Interviewer: The target is a MarR family transcriptional regulator from Lactobacillaceae: MSTTNTCSKLFKAVLTDRLKDVGVTYNTWISLYFINSHDIISQNNLAKLVGITGPSMVKIVQRLDDEGLIYQQQDSKDHRKKLISLTEDGIKKYNEILSIVIEYQKTMTKGLSQKELDIVANVFDKMIRNAKKALS

The starting antibody Fv, numbered sequentially along each chain, is: VH: EVQLVQSGAEVKKPGESLKISCKGSGYDSTYSRIGWVRQMPGKGLEWMGDILFYNSNVYYSEKFKVQVTISADKSISTAYLQWSSLKASDTAMYYCARLHPGSSRYYDYWGQGTLVTVSS VL: DIVMTQTPLSLSVTPGQPASISCRSSQSLLTSNGRNLLHWYLQKPGQSPQLLIYEASNRYEGVPDRFSGSGSGTDFTLKISRVEAEDVGVYYCMQASFLPPTFGQGTKVEIK

Modelled complex:
Amino acid sequence: MSTTNTCSKLFKAVLTDRLKDVGVTYNTWISLYFINSHDIISQNNLAKLVGITGPSMVKIVQRLDDEGLIYQQQDSKDHRKKLISLTEDGIKKYNEILSIVIEYQKTMTKGLSQKELDIVANVFDKMIRNAKKALS
Amino acid sequence: EVQLVQSGAEVKKPGESLKISCKGSGYDSTYSRIGWVRQMPGKGLEWMGDILFYNSNVYYSEKFKVQVTISADKSISTAYLQWSSLKASDTAMYYCARLHPGSSRYYDYWGQGTLVTVSS
Amino acid sequence: DIVMTQTPLSLSVTPGQPASISCRSSQSLLTSNGRNLLHWYLQKPGQSPQLLIYEASNRYEGVPDRFSGSGSGTDFTLKISRVEAEDVGVYYCMQASFLPPTFGQGTKVEIK
């Protein structure tokens, strides 16, 4: 457990440092990642996935909107639901940053086989399921 | 010189299938979004849906969701609008339009239109 | 879906005189970032629609300065300060603040 916490903190610190070169915070990158993977996502769900507060997500969304990287729309069927998706410029920006993230991932996984990575993924999946069950 | 060129006019009978096209040129279509707009004879504009070329994801207007299929072929920068079984009420002019790359969500370039006539 | 209501639906104008077209939305189009995603298009006879005004008040590139837009929230106006023969056609407002986007019914502008 302490090794898992140390790994997570150091991985985040390394990625955060690499992202400074393109002027992107860690949470902004994670936001772009989830917006891209969901195509359209509510602001509330995005905040939950990134693991930050609603007010913190409002600031990220405002910055992305000011840079022309996202659309913001309301769902006509549920006006409380603020929908976010990437603009054409947003997709370009996401892919530009992705190349940096891929190199970071190679560095973080250096010396590991695919078999080792598969085992680690299965271990974490099992532990996450156990944690979710304990919180229910 | 951004251009959207649509396929030619069509005369069809009810029950027949149809696929019309919208080819983009003068820009990089990789990350573009193309919308489809219907205009019935003597009527206004109706938004039908759009497609993002990047991942081929389609958002449909609820009215058109089961009536048409929107698709794209990225290799030739072409979007498609397709009916499996045409009805007389499908008689209309159909436009494609390119969504401006920024966050304002307006259509900056439009195709010339494709007239579809469906008569029994 | 958001209903966009245009008034008038038809307008006859003496050349050189002003024209004004109203567009009202069933819900406020003002986003949390202070933007109104309300756009105006002109469809000239036999032509595809063309953009005139984006985000309520911004004139699109190449559009003459006799065209202006104003408004916020639910009420929007397109004005033509001096109507010319080439301004004939049908004017549409379109909202993009809500998904799906929707058009008004159109306003046909004719020369007397």

Designer: All structures and binding effects here are predicted by computation, and none is measured experimentally.

Interviewer: With the starting design as the reference, how does light-chain N33Q in CDR-L1 fare?

Designer: The calculation has no preference. Light-chain Asn33 hydrogen-bonds to Asp65 on a target helix, while the longer glutamine rests against Asp65 and bonds to target Gln62 instead. Heavy-chain CDR-H3 gains hydrogen bonds, but the losses include the salt bridge from light-chain Arg35 to Asp65, so the changes may cancel.

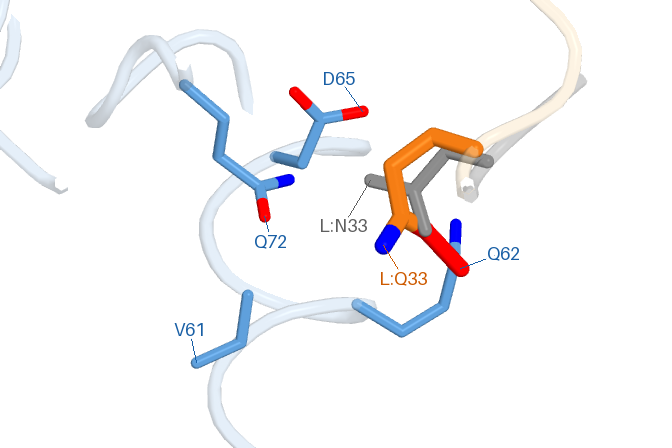
Light-chain N33Q, with the old side chain in gray, the new one in orange, and target residues including Gln62 and Asp65 in blue. Dashes in these pictures mark polar contacts in a single prediction; some don't hold up in repeat predictions, and the text doesn't count them.

Interviewer: And light-chain N33E, at the same position?

Designer: That mutant is disfavored. Where asparagine bonds to target Asp65, glutamate cannot be placed reliably in the model. Since the similarly sized glutamine is tolerated, repulsion between the two negative charges is a plausible cause.

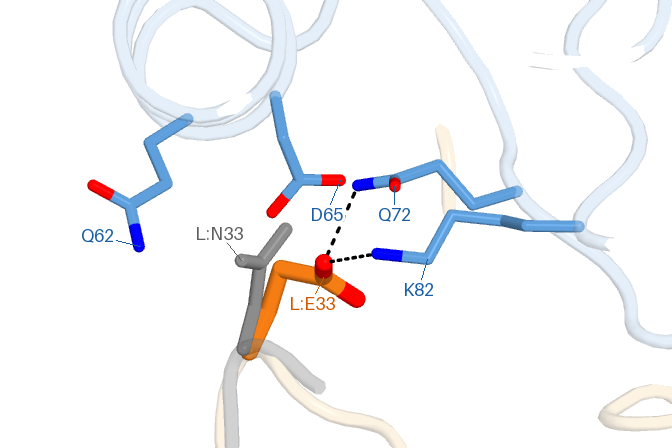
Light-chain N33E near target Gln62, Asp65, Gln72 and Lys82.

Interviewer: What does heavy-chain P101L do in CDR-H3?

Designer: It is strongly disfavored by the calculation. Proline lies against Glu88 on a target helix, and the leucine's position is too uncertain to assign contacts. Proline restricts the backbone, so it may hold the loop in a useful shape, or leucine may simply be too bulky here.

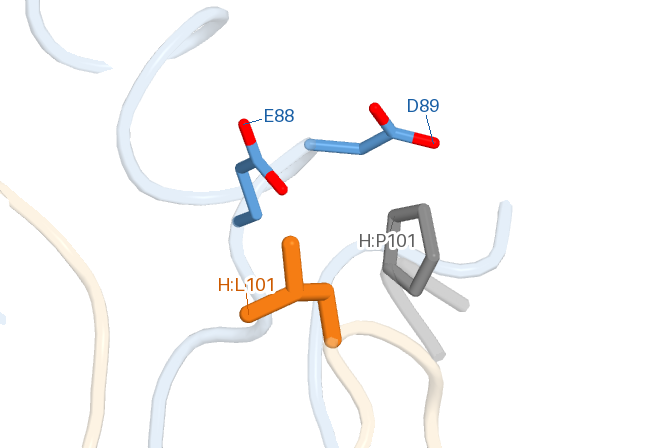
Heavy-chain P101L beside target Glu88 and Asp89.

Interviewer: What about heavy-chain Y54N in CDR-H2?

Designer: It comes out level with the reference, so tyrosine stays. Heavy-chain Tyr54 hydrogen-bonds to target Asn36 and Asn95 and leans on Ile91, whereas asparagine only grazes Ile91. New hydrogen bonds may compensate, including heavy-chain Tyr31 to target Asn95 and heavy-chain Asn55 to target Asp39.

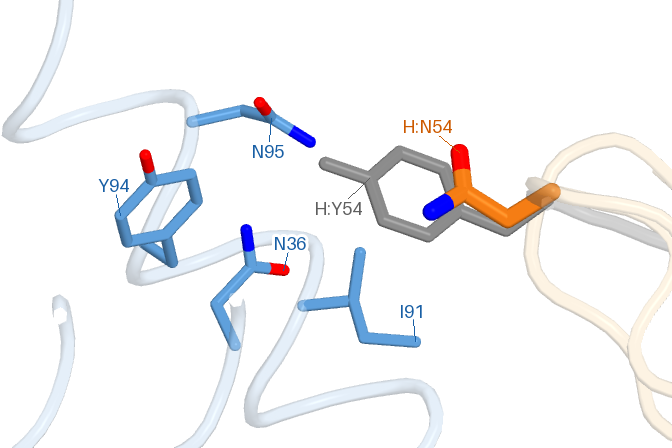
Heavy-chain Y54N with target Asn36, Ile91, Tyr94 and Asn95.

Interviewer: How does heavy-chain S103N in CDR-H3 compare?

Designer: It is favored by the calculation and becomes the reference. Serine only brushes the target around Asp65, Gly68, Ile70, Tyr71 and Thr87. Asparagine hydrogen-bonds to the backbones of Asp65 and Ile70 and to the Asp65 side chain, while settling against Gly68 and Tyr71. Its amide reaches farther than a serine hydroxyl and can donate two hydrogen bonds, which probably suits this cluster of polar groups.

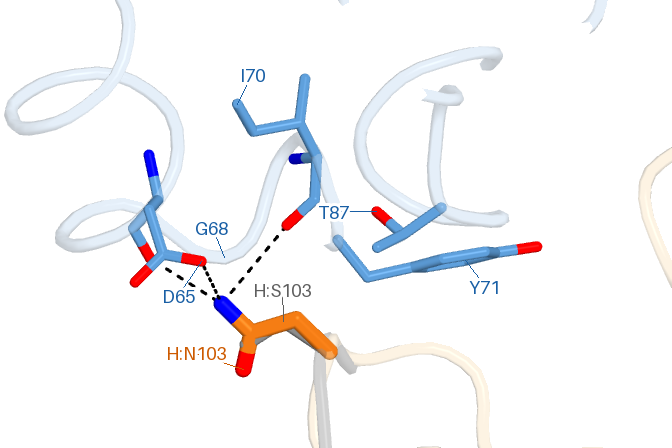
Heavy-chain S103N among target Asp65, Gly68, Ile70, Tyr71 and Thr87.

Interviewer: On that background, what happens with heavy-chain N57F in CDR-H2?

Designer: The calculation favors it, so the reference now carries both substitutions. Asparagine touches and hydrogen-bonds to Asp39 in a target loop. Phenylalanine gives up that bond but lies against both Asp39 and Ile40, and heavy-chain Tyr59 also meets Ile40. The broader nonpolar contact may outweigh the loss of that bond and of a backbone bond between heavy-chain Pro101 and target Glu88.

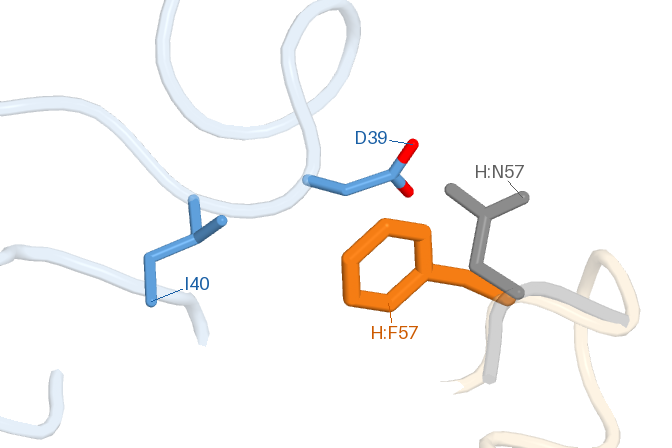
Heavy-chain N57F next to target Asp39 and Ile40.

Interviewer: What is the result for light-chain F98Y in CDR-L3?

Designer: It is neither favored nor disfavored, and phenylalanine stays. Either ring sits against target Gln74, Ser76 and His79, where a strand runs into a loop. The added hydroxyl finds no bonding partner on the target.

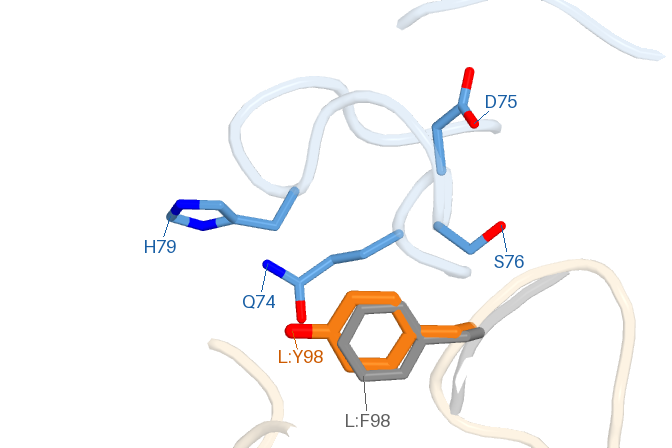
Light-chain F98Y alongside target Gln74, Ser76 and His79.

Interviewer: And light-chain R35H in CDR-L1?

Designer: The calculation rates it about the same, leaving the reference unchanged. Arginine forms a salt bridge with target Asp65, while histidine makes no lasting contact. Heavy-chain Asn103 also loses its bond to the target Ile70 backbone. The contacts do not explain why these losses are tolerated.

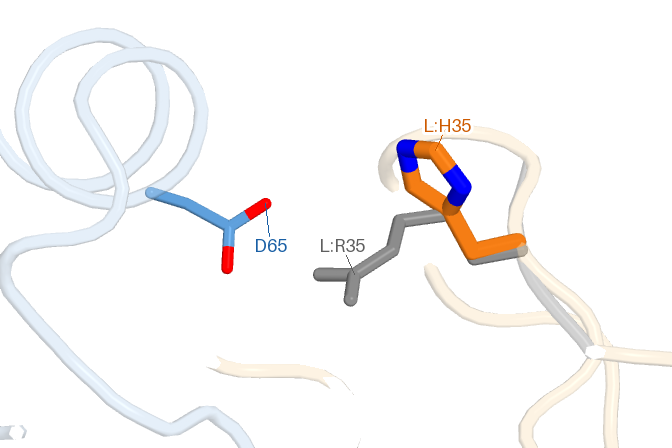
Light-chain R35H near target Asp65.

Interviewer: Where does light-chain S97D in CDR-L3 stand?

Designer: Roughly even with the reference, so it is not kept. Both residues form a backbone-to-backbone hydrogen bond with target Gln74, which needs no particular side chain. Aspartate adds another bond to Gln74, but heavy-chain Asn103 loses contact with target Tyr71. The new bond may do little more than repay the cost of taking water away from a charged group.

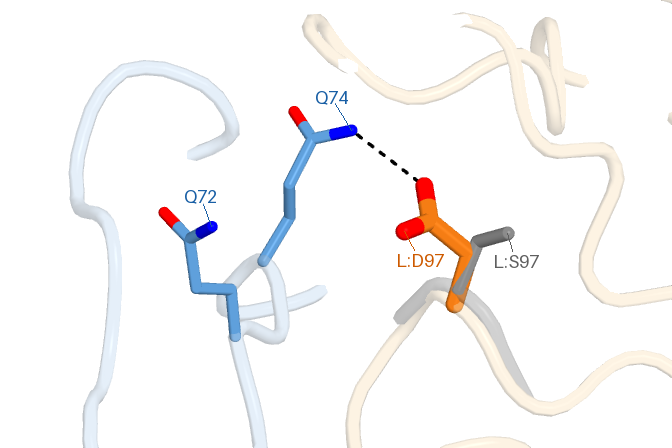
Light-chain S97D with target Gln72 and Gln74.

Interviewer: What comes of heavy-chain R105L in CDR-H3?

Designer: The calculation is indifferent, and arginine stays. Leucine covers the same target strand residues, Tyr71 and Gln73, suggesting that the positive charge is dispensable. Nearby, heavy-chain Arg33 and Asn103 lose contact with Tyr71, and Arg33 loses its bond to the target Leu86 backbone, with no evident net cost.

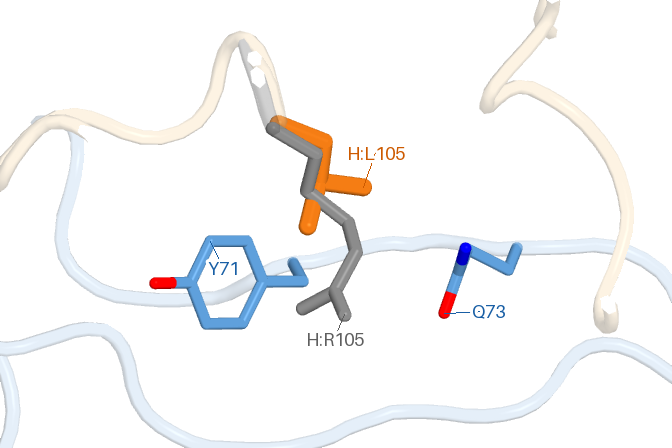
Heavy-chain R105L beside target Tyr71 and Gln73.

Interviewer: How about heavy-chain R33K in CDR-H1?

Designer: This mutant ties with the reference and is set aside. Lysine, also long and positive, reproduces arginine's contact with target Tyr71 and its hydrogen bond to the Leu86 backbone. Elsewhere, heavy-chain Pro101 gains backbone bonds to target Glu88 and Asp89 while some packing contacts disappear, apparently an even trade.

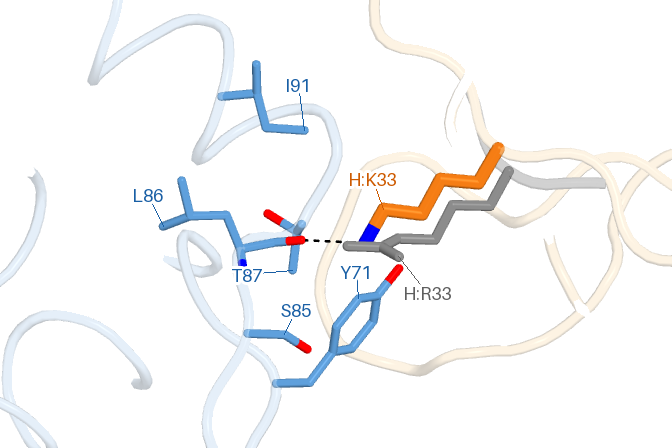
Heavy-chain R33K with target residues including Tyr71 and Leu86.

Interviewer: What does the calculation make of heavy-chain R105P?

Designer: It leans neither way, so the reference holds. Proline keeps arginine's contact with target Tyr71 but not with Gln73. The backbones of heavy-chain His100 and Gly102 gain hydrogen bonds to Tyr71, while heavy-chain Asn103 loses its hold on target Ile70 and Tyr71. The loop seems to exchange one set of contacts for a comparable one.

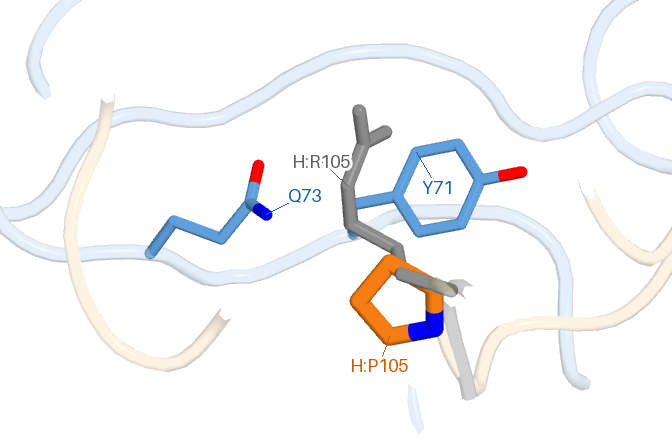
Heavy-chain R105P near target Tyr71 and Gln73.

Interviewer: And heavy-chain Y31W in CDR-H1?

Designer: This substitution is disfavored by the calculation. Tyrosine lies along a target helix at Glu88, Ile91 and Lys92, and tryptophan keeps those contacts and adds Asn95. Heavy-chain Tyr54 also gains packing with Asn95, while light-chain Ile2 loses touch with target Ser76. These changes offer no clear explanation, though the larger ring may fit less comfortably.

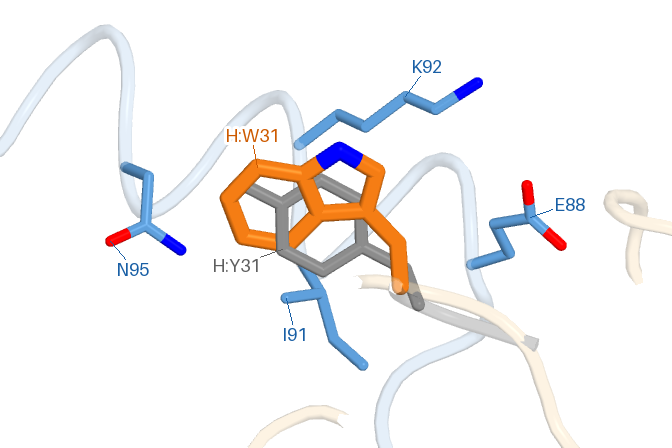
Heavy-chain Y31W with target Glu88, Ile91, Lys92 and Asn95.

Interviewer: How does heavy-chain G102S in CDR-H3 turn out?

Designer: It makes no appreciable difference, and glycine is retained. Both residues only skim target Tyr71 and Thr87, so there appears to be room for a small side chain but little for it to engage.

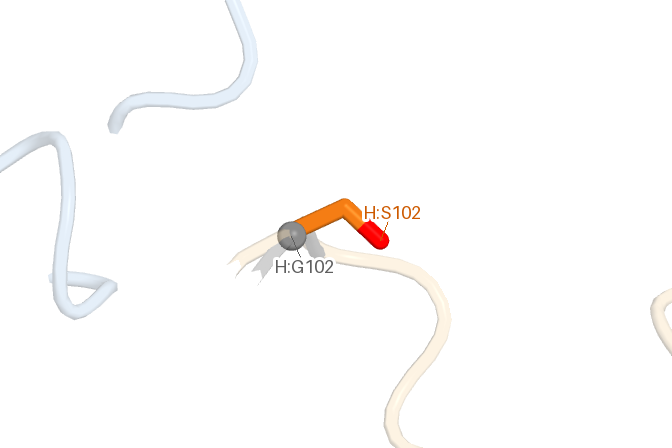
Close-up of heavy-chain G102S.

Interviewer: What happens with heavy-chain R105Y?

Designer: It is favored by the calculation and joins the reference. Like arginine, tyrosine rests against target Tyr71 and Gln73. Heavy-chain Tyr31 gains a hydrogen bond to target Asn95, although heavy-chain Phe57 and Tyr59 lose contact with target Ile40, and heavy-chain Asn103 with Tyr71. Since leucine and proline bring no gain, removing the charge seems insufficient. A flat aromatic ring may fit this strand surface better, but the contacts alone do not establish that.

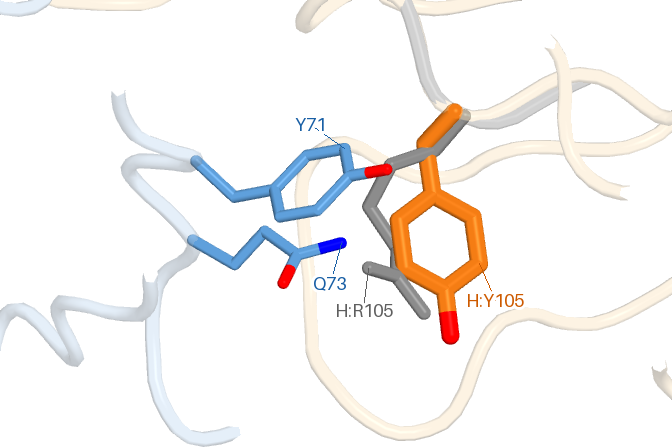
Heavy-chain R105Y alongside target Tyr71 and Gln73.

Interviewer: Which design comes out best overall?

Designer: The one carrying heavy-chain S103N, N57F and R105Y, with the light chain unchanged. The calculation strongly favors it over the start, and its interface is predicted with confidence. Its sequence is: VH: EVQLVQSGAEVKKPGESLKISCKGSGYDSTYSRIGWVRQMPGKGLEWMGDILFYNSFVYYSEKFKVQVTISADKSISTAYLQWSSLKASDTAMYYCARLHPGNSYYYDYWGQGTLVTVSS VL: DIVMTQTPLSLSVTPGQPASISCRSSQSLLTSNGRNLLHWYLQKPGQSPQLLIYEASNRYEGVPDRFSGSGSGTDFTLKISRVEAEDVGVYYCMQASFLPPTFGQGTKVEIK

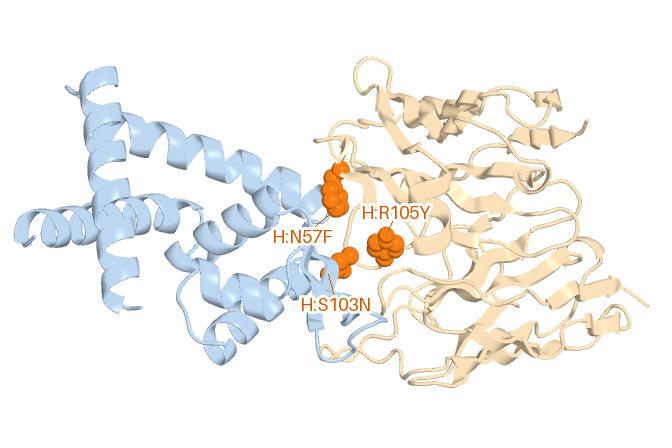
The whole final complex, with the target in pale blue, the binder in pale orange, and the side chains of heavy-chain N57F, S103N and R105Y as orange spheres.

Interviewer: So what does this target want from a binder?

Designer: On the heavy chain, the predictions favor an amide at 103 to bond with target Asp65 and the Ile70 backbone, a nonpolar ring at 57 against the target's Asp39 loop, and tyrosine at 105 over target Tyr71 and Gln73. They also favor keeping heavy-chain Pro101 and Tyr31 against the target helix bearing Glu88. The light chain supplies a neutral amide at 33 beside target Asp65, and backbone hydrogen bonds from CDR-L3 to target Gln73, Gln74 and Ser76, with either phenylalanine or tyrosine at light-chain 98.

The predictions argue against a negative charge at light-chain 33, tryptophan at heavy-chain 31 and, most of all, leucine in place of heavy-chain Pro101. Heavy-chain 54 and light-chain 35 tolerate the replacements tried despite losing polar contacts, so an added or missing contact is not enough to judge predicted binding.